Designing a minibinder against YjhB

A tryptophan on a strand of the target marks one edge of this binding site, which also spans the end of a helix and neighbouring loops. The target is the ADP-ribose pyrophosphatase YjhB, a NUDIX family protein from Bacillaceae, and the binder has 64 residues arranged in three helices.

Target sequence: MKIRKSARAILMNEKNEILLFKFIFKDVVDEKILWVTPGGGLKDGESFEEALMRELEEETGLADLKIGDWIWTRKIEIKGKSGKFLSHEQYYVVQIGEVRDSISLEKMTNHEKDTVMDVSWMNVEQLREIPESELAPPDLAELIETLIANEEQHYPIQIR

Starting binder: MTFDEAVRGIFRLMTRGVLAGNPRLHEDAKQANQKIREGRIRTAEQAERALRRALRIYEAFRAQ

Structure prediction before any mutation:
Amino acid sequence: MKIRKSARAILMNEKNEILLFKFIFKDVVDEKILWVTPGGGLKDGESFEEALMRELEEETGLADLKIGDWIWTRKIEIKGKSGKFLSHEQYYVVQIGEVRDSISLEKMTNHEKDTVMDVSWMNVEQLREIPESELAPPDLAELIETLIANEEQHYPIQIR
Amino acid sequence: MTFDEAVRGIFRLMTRGVLAGNPRLHEDAKQANQKIREGRIRTAEQAERALRRALRIYEAFRAQ
Repeated sequence: MKIRKSARAILMNEKNEILLFKFIFKDVVDEKILWVTPGGGLKDGESFEEALMRELEEETGLADLKIGDWIWTRKIEIKGKSGKFLSHEQYYVVQIGEVRDSISLEKMTNHEKDTVMDVSWMNVEQLREIPESELAPPDLAELIETLIANEEQHYPIQIR
Repeated sequence: MTFDEAVRGIFRLMTRGVLAGNPRLHEDAKQANQKIREGRIRTAEQAERALRRALRIYEAFRAQ
């Protein structure tokens, strides 16, 4: 079974909201709409952190984000159009302050999927309102609530 | 610029609208992206026009 590695960010602001993208995933057997964290797949030879920095710059336009701790590992089977694959995801905390940088179009050379529907900041209460079938990871609200509580926790942990 | 490059810029500006607390930019880019999904924007010239409109909104907000 093919393994697809990806790096994901819990991109959090000072209000303890996280950034989510609403995507249509067309590469699966059934077309699926999901709220997902920022990030994407590794290219050949990339580390998880290298891939995450590249994807975050691409998706946000911010180049100087500090990638924090590796907190979660997620391994799930996905039914792709070309067969089943294992999605191996690593999640990192990324704290963000006020955004004041200008955006330049000069480095807009990478291709994107035409699958984005929306982008939103969400707090824990808003995350709870999203059906688990439309959210990845499905228990994200509880995971974020635990992360915000800042209790002693031995990260990374396996999540579903 | 190519169609794909313009679509990408629109996505990036939609994200920056949310990050910067600029609801006008967020909504303009979101609607452009919806028109792309619906096939109402399907050429490089159409997408570039939408991108430049979103950029004007972004730049107007930044100048405040």

All structures and outcomes here come from computational prediction, and real binding may differ. Mutations are always in the binder, and each variant is made from and compared with the baseline, the highest-ranking design up to that point.

1. Q: N33, on binder helix 2, hydrogen-bonds to the backbone of target V116. What does N33→M do? A: It is predicted to boost binding and enters the baseline. M33 only grazes target T115, V116 and M117, and binder R37 loses its own bond to V116. However, binder M14 gains contact with target M117 and D118, and binder R12 with target L105, so the benefit may lie in how the neighbours settle.

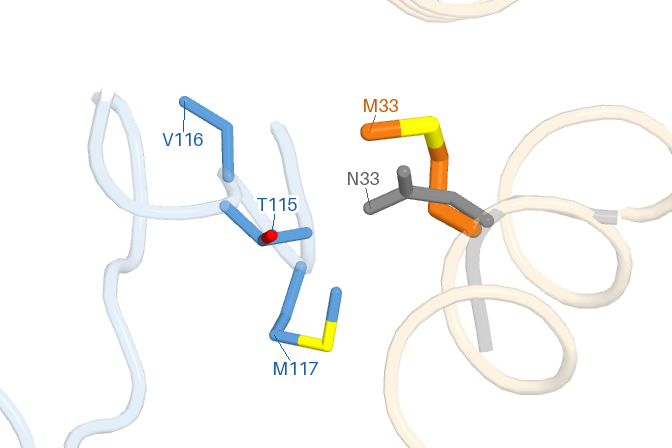
N33→M beside target T115, V116 and M117, with the old side chain gray, the new one orange and target residues blue. Each close-up shows one of several predicted models, with close polar atoms joined by dashes; the description keeps to bonds found in a majority of the models.

2. Q: G17, on helix 1, makes no lasting target contact, while R37, on helix 2, touches target I24 and M117 and forms a salt bridge with E31. How do G17→A and R37→H fare together? A: The variant ranks better, and both mutations are kept. H37 touches the same target residues without the salt bridge, and binder R62 gains a bond to the backbone of target D101. A17 stays clear of the target but may steady its helix, as alanine generally does relative to glycine. Neither mutation can be credited alone.

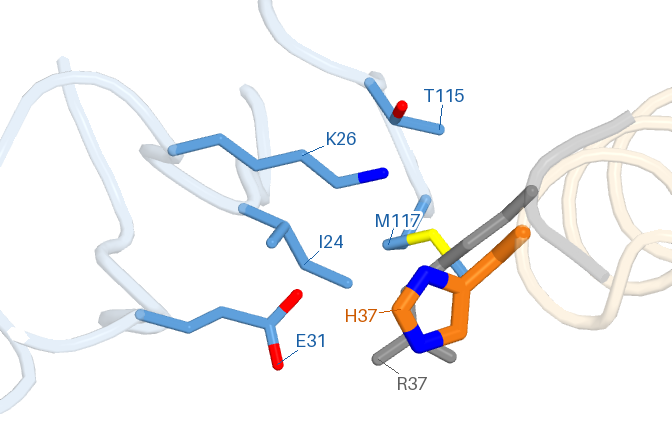
R37→H with target I24, K26, E31, T115 and M117.

3. Q: Y58, on helix 3, rests against target I103 and hydrogen-bonds to the backbone of D101. What follows from Y58→W? A: Predicted binding is about unchanged, so Y58 stays. Tryptophan preserves both interactions and also leans on target D101, suggesting that either aromatic ring serves this loop.

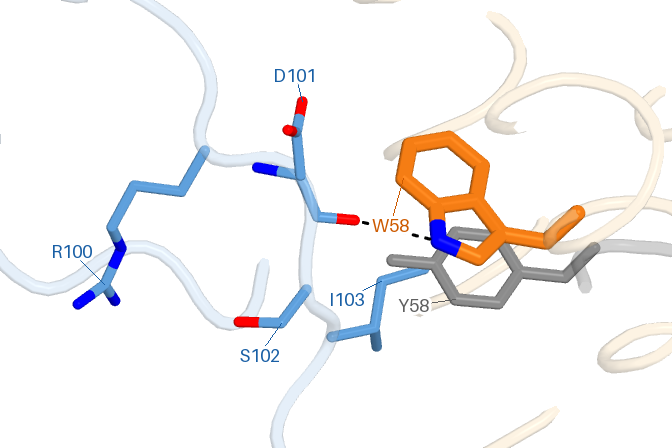
Y58→W with target R100, D101, S102 and I103.

4. Q: A20, on helix 1, has no persistent contact with the target. What is the effect of A20→E? A: The mutation is predicted to strengthen binding and joins the baseline. E20 reaches target V99, and binder R8 forms a salt bridge with target E58. Binder R16 trades backbone bonds to target R100 and S102 for one to T60. The gain may come from the longer reach, the rearranged arginines, or both.

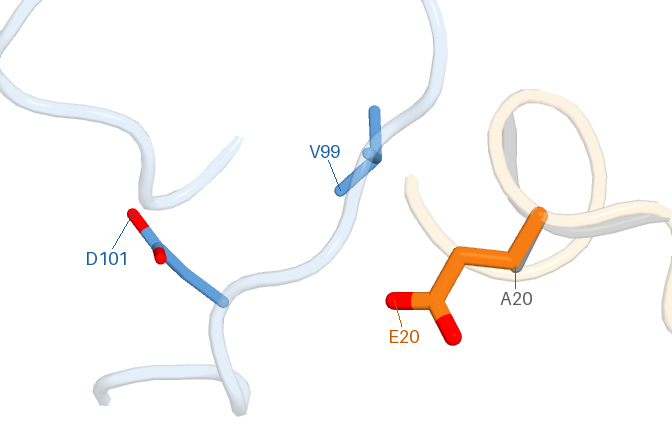
A20→E with target V99 and D101.

5. Q: F11, on helix 1, lies against target F21, E59 and V116. How does F11→V compare? A: It ranks about level and is not adopted. V11 retains only target V116, while binder R8 exchanges its salt bridge to target E58 for contacts with M108. New backbone bonds from binder R8 and R12 may offset the missing ring.

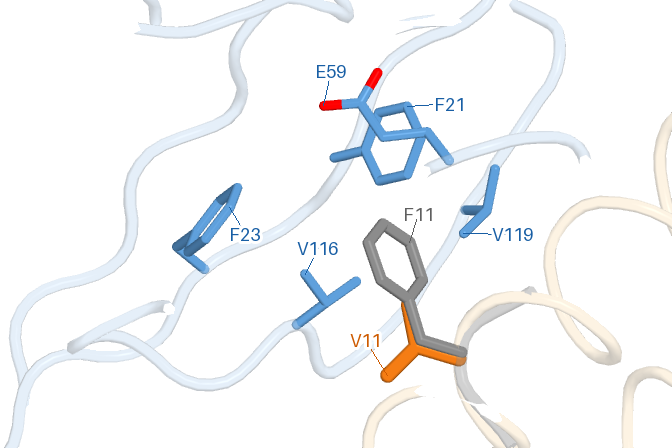
F11→V with target F21, F23, E59, V116 and V119.

6. Q: H37 touches target I24 and M117, and R62, on helix 3, hydrogen-bonds to the backbone of target R100 and D101. What comes of H37→Y with R62→K? A: The ranking hardly moves, and the baseline stands. Y37 covers the same residues as histidine, while K62 merely brushes the target loop. The bonds from R62 seem dispensable, at least in this pairing.

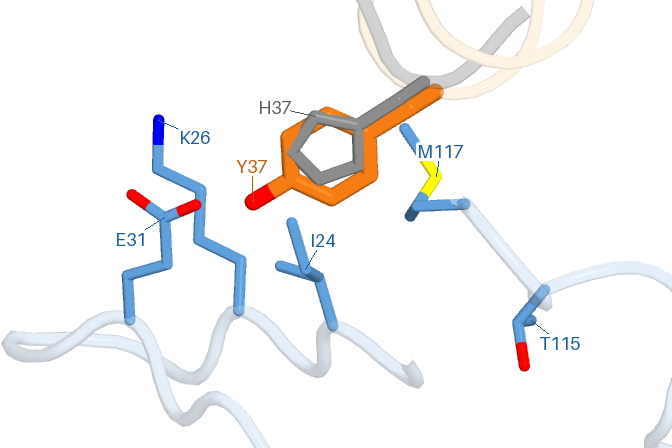
H37→Y with target I24, K26, E31, T115 and M117.

7. Q: E20 sits against target V99. What happens with E20→I? A: Isoleucine is predicted to weaken binding, so E20 remains. I20 makes only glancing contact with target V99 and D101. Binder R8 loses its salt bridge, and binder R12 withdraws from target T60 and G61. Since glutamate outranks both alanine and isoleucine, its length or charge may matter more than hydrophobicity, even beside a valine.

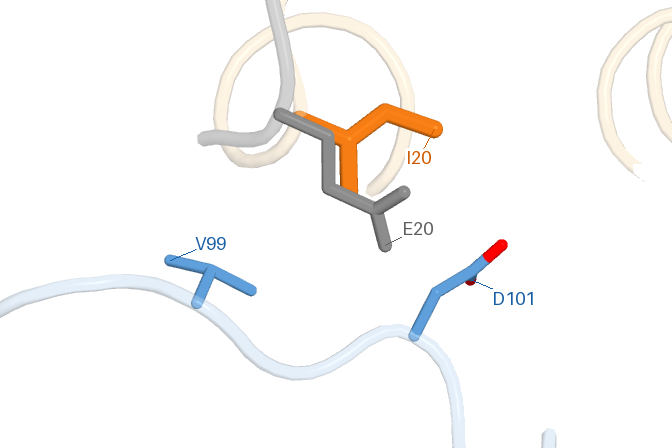
E20→I with target V99 and D101.

8. Q: K30, on helix 2, forms a salt bridge with target D118, and R62 bonds to the backbone of target R100 and D101. Where does K30→R with R62→K rank? A: It ranks alongside the baseline, and neither mutation is kept. R30 still touches target D118 but forms no salt bridge, and K62 again lacks the backbone bonds. Apparently the design can do without these particular polar links.

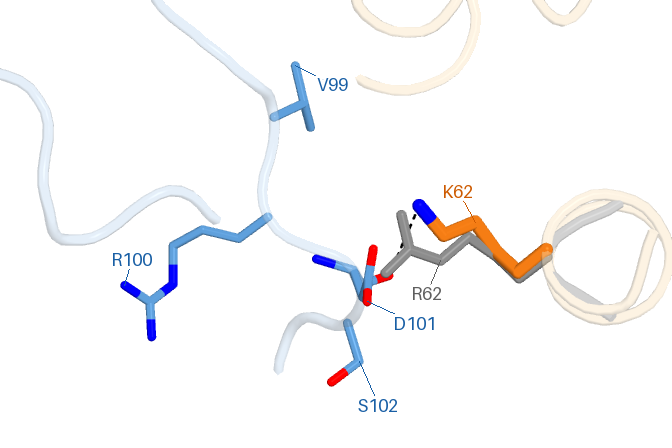
R62→K with target V99, R100, D101 and S102.

9. Q: D4, near the start of helix 1, has no regular partner on the target. What does D4→T bring? A: Predicted binding stays much the same, and D4 is retained. T4 meets target N110, but this contact at the rim seems to add little.

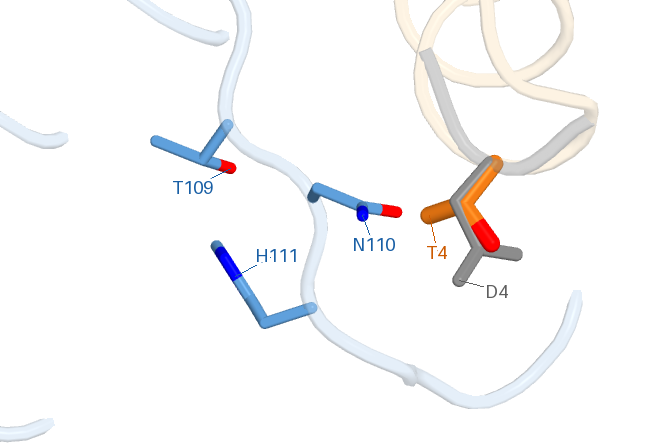
D4→T with target T109, N110 and H111.

10. Q: R16, on helix 1, bonds to the backbone of target T60 and D101 and lies against T60 and I103, while K30 pairs with target D118. What results from R16→Q with K30→S? A: The pair is predicted to diminish binding sharply and is dropped. Q16 keeps only target I103, S30 scarcely reaches M117 and D118, and binder R8 and R12 both lose contact with target E58. Shortening and neutralizing two side chains may loosen both sides of this acidic site, though their shares of the loss are unknown.

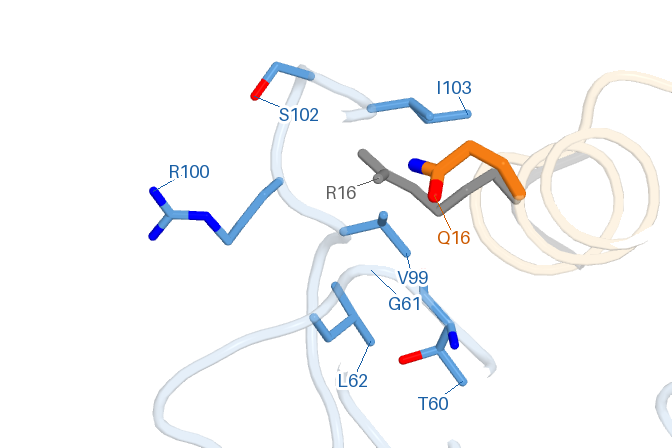
R16→Q with target T60, G61, L62, V99, R100, S102 and I103.

11. Q: In the current baseline, M33 rests on target V116. How does M33→F fare? A: The two rank about equally, so methionine stays. F33 touches the same valine, which suggests that either sizeable nonpolar side chain suits this spot.

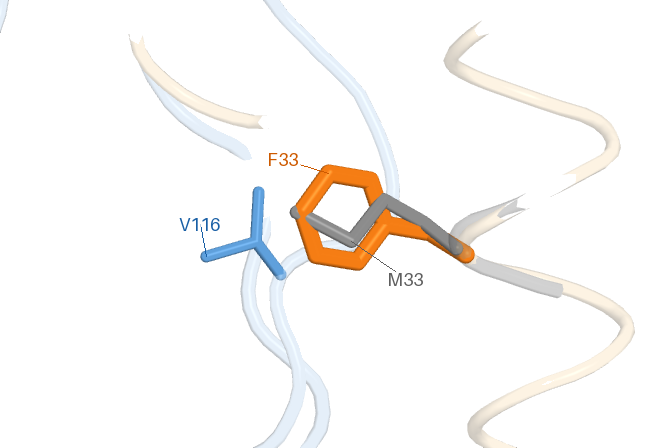
M33→F with target V116.

12. Q: M14, on helix 1, lies across target V116, D118 and V119, and K30 makes its salt bridge to D118. What do M14→K and K30→W do together? A: The variant ranks far worse and is set aside. K14 takes over the salt bridge and bonds to the backbone of target M117 but leaves V116, while W30 hardly meets D118. Binder F11 loses contact with target E59, and binder T15 its bond to that residue's backbone. A charge against the valines or a bulky ring at position 30 could be unsettling helix 1, but the two cannot be separated.

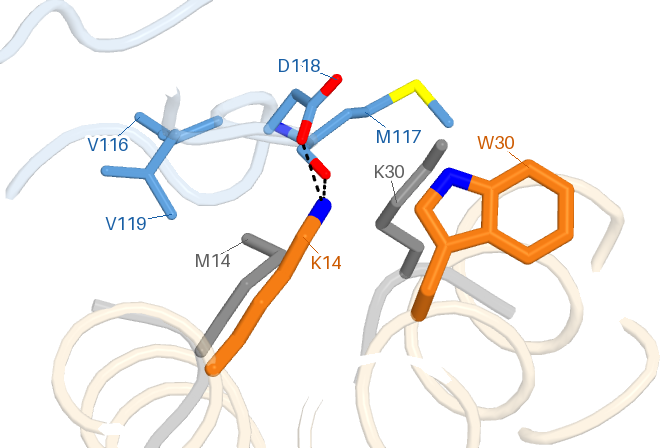
M14→K and K30→W with target V116, M117, D118 and V119.

13. Q: T15, on helix 1, contacts target F21, E59 and T60 and bonds to the E59 backbone, while H37 touches target I24 and M117. What about T15→V with H37→Y? A: Predicted binding holds roughly steady, and the baseline is unchanged. V15 lacks the hydroxyl and its bond but keeps target F21 and T60 and adds V119. Y37 now also touches target K26 and hydrogen-bonds to E31. The gains and losses may cancel.

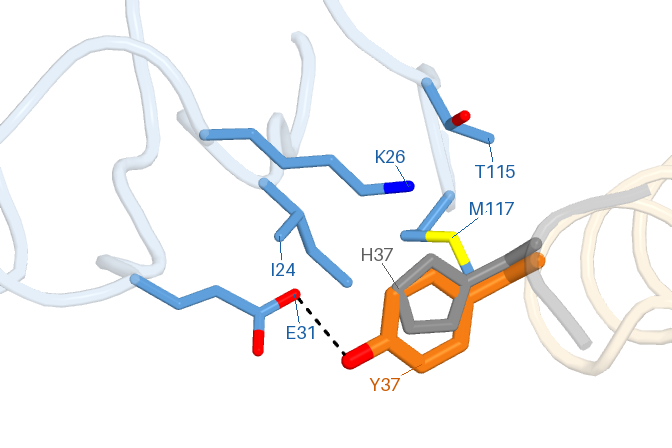
H37→Y with target I24, K26, E31, T115 and M117.

14. Q: L13, on helix 1, leans on target I103, and K30 pairs with target D118. How does L13→A with K30→R compare? A: It ranks about the same and is not carried forward. A13 nearly loses target I103, and R30 again touches D118 without a salt bridge. Other binder side chains also cover that isoleucine, which may make L13 expendable.

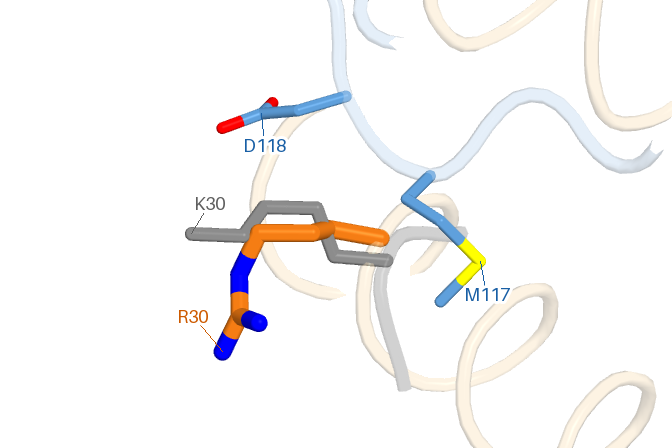
K30→R with target M117 and D118.

15. Q: R12, on helix 1, bonds to the backbone of target E58, S104 and E106 and touches E58, T60, G61 and I103, while L55, on helix 3, contacts target L105. What follows from R12→Q with L55→I? A: There is no clear change in rank, so both original residues stay. I55 loses its target contact, but Q12 still bonds to target E58 and S104 and touches T60 and G61. Hydrogen bonding to the backbone may matter more here than positive charge.

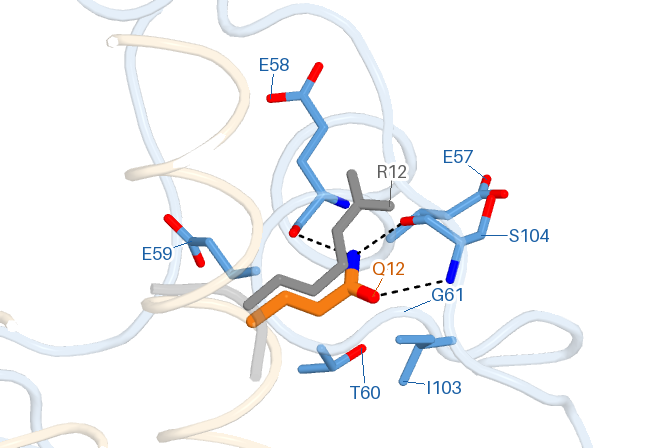
R12→Q with target E57, E58, E59, T60, G61, I103 and S104.

16. Q: V18, on helix 1, lies along target V119, S120 and W121, with a backbone hydrogen bond to W121. What is the effect of V18→R? A: Predicted binding is essentially unaltered, and V18 remains. R18 gives up packing against target S120 and W121 but bonds to the V119 backbone. The backbone bond to target W121 survives, which may explain the tolerance for such a different side chain.

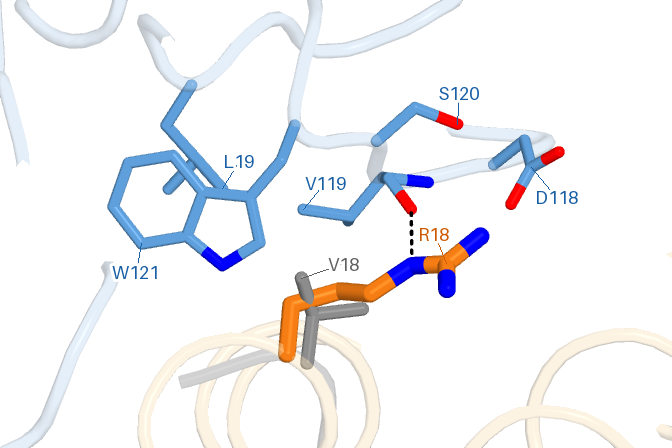
V18→R with target L19, D118, V119, S120 and W121.

17. Q: D4 still has no lasting target contact. What does D4→E do? A: The variant ranks level with the baseline and is not kept. Like threonine, glutamate reaches target N110, again suggesting that this contact counts for little.

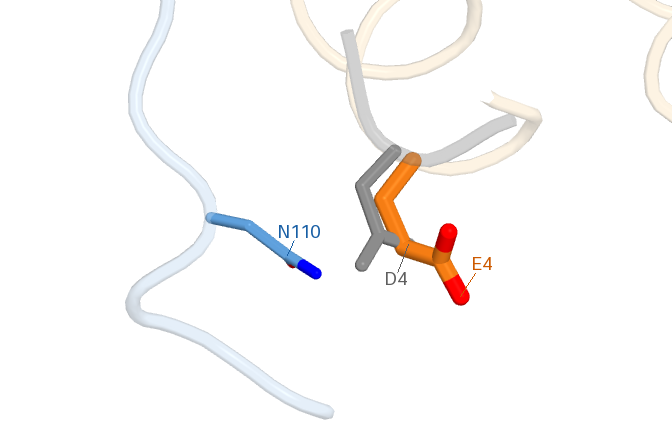
D4→E with target N110.

18. Q: H26, on helix 2, hydrogen-bonds to target D118 and the backbone of V119. How does H26→L fare? A: It makes little difference to the ranking, and H26 stays. Leucine cannot form those bonds and only skims both residues. The contacts do not explain why this costs so little.

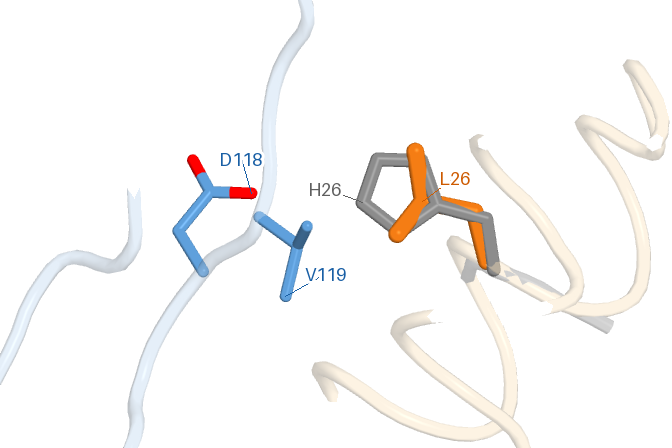
H26→L with target D118 and V119.

The best design overall is variant 4, which carries G17→A, A20→E, N33→M and R37→H. It ranks far better than the start, and its interface is predicted with confidence.

Final binder: MTFDEAVRGIFRLMTRAVLEGNPRLHEDAKQAMQKIHEGRIRTAEQAERALRRALRIYEAFRAQ

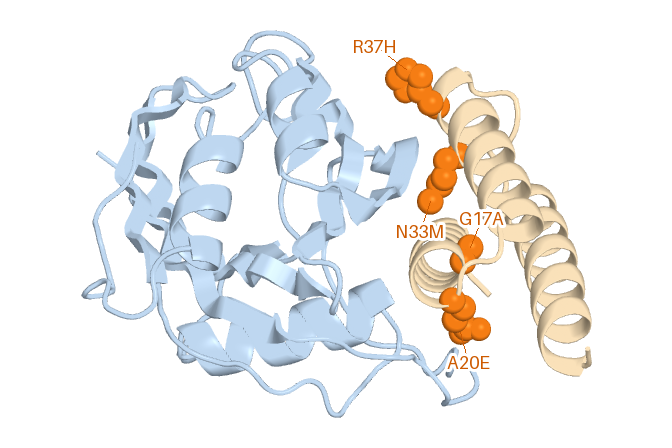
The final complex, with the target pale blue, the binder pale orange and side chains that differ from the start as orange spheres.

The predictions favor a binder whose first helix carries the interface. Binder F11, M14, V18 and L19 offer nonpolar surface to target F21, V116, V119 and W121, although positions 11 and 18 tolerate quite different residues. Binder L19 also meets target L19, I96 and V99, but is never varied. Binder R12, T15 and R16 donate hydrogen bonds to the backbone of target E58 to T60 and the loop from D101 to E106. Glutamine at 12 and valine at 15 are each tolerated within a paired change. Position 20, beside target V99, does better with glutamate than with alanine or isoleucine.

On helix 2, the predictions favor methionine or phenylalanine at 33 against target V116, and lysine or arginine at 30 near target D118. Histidine at 37, introduced alongside alanine at 17, covers target I24 and M117, and tyrosine appears comparable. On helix 3, either tyrosine or tryptophan at 58 suits target I103.

The changes to avoid are isoleucine at 20 and, above all, the pairs R16→Q with K30→S and M14→K with K30→W. Both pairs remove the positive charge at 30 while altering a central residue of helix 1, so the cautious choice is to preserve M14, R16 and a long basic side chain at 30.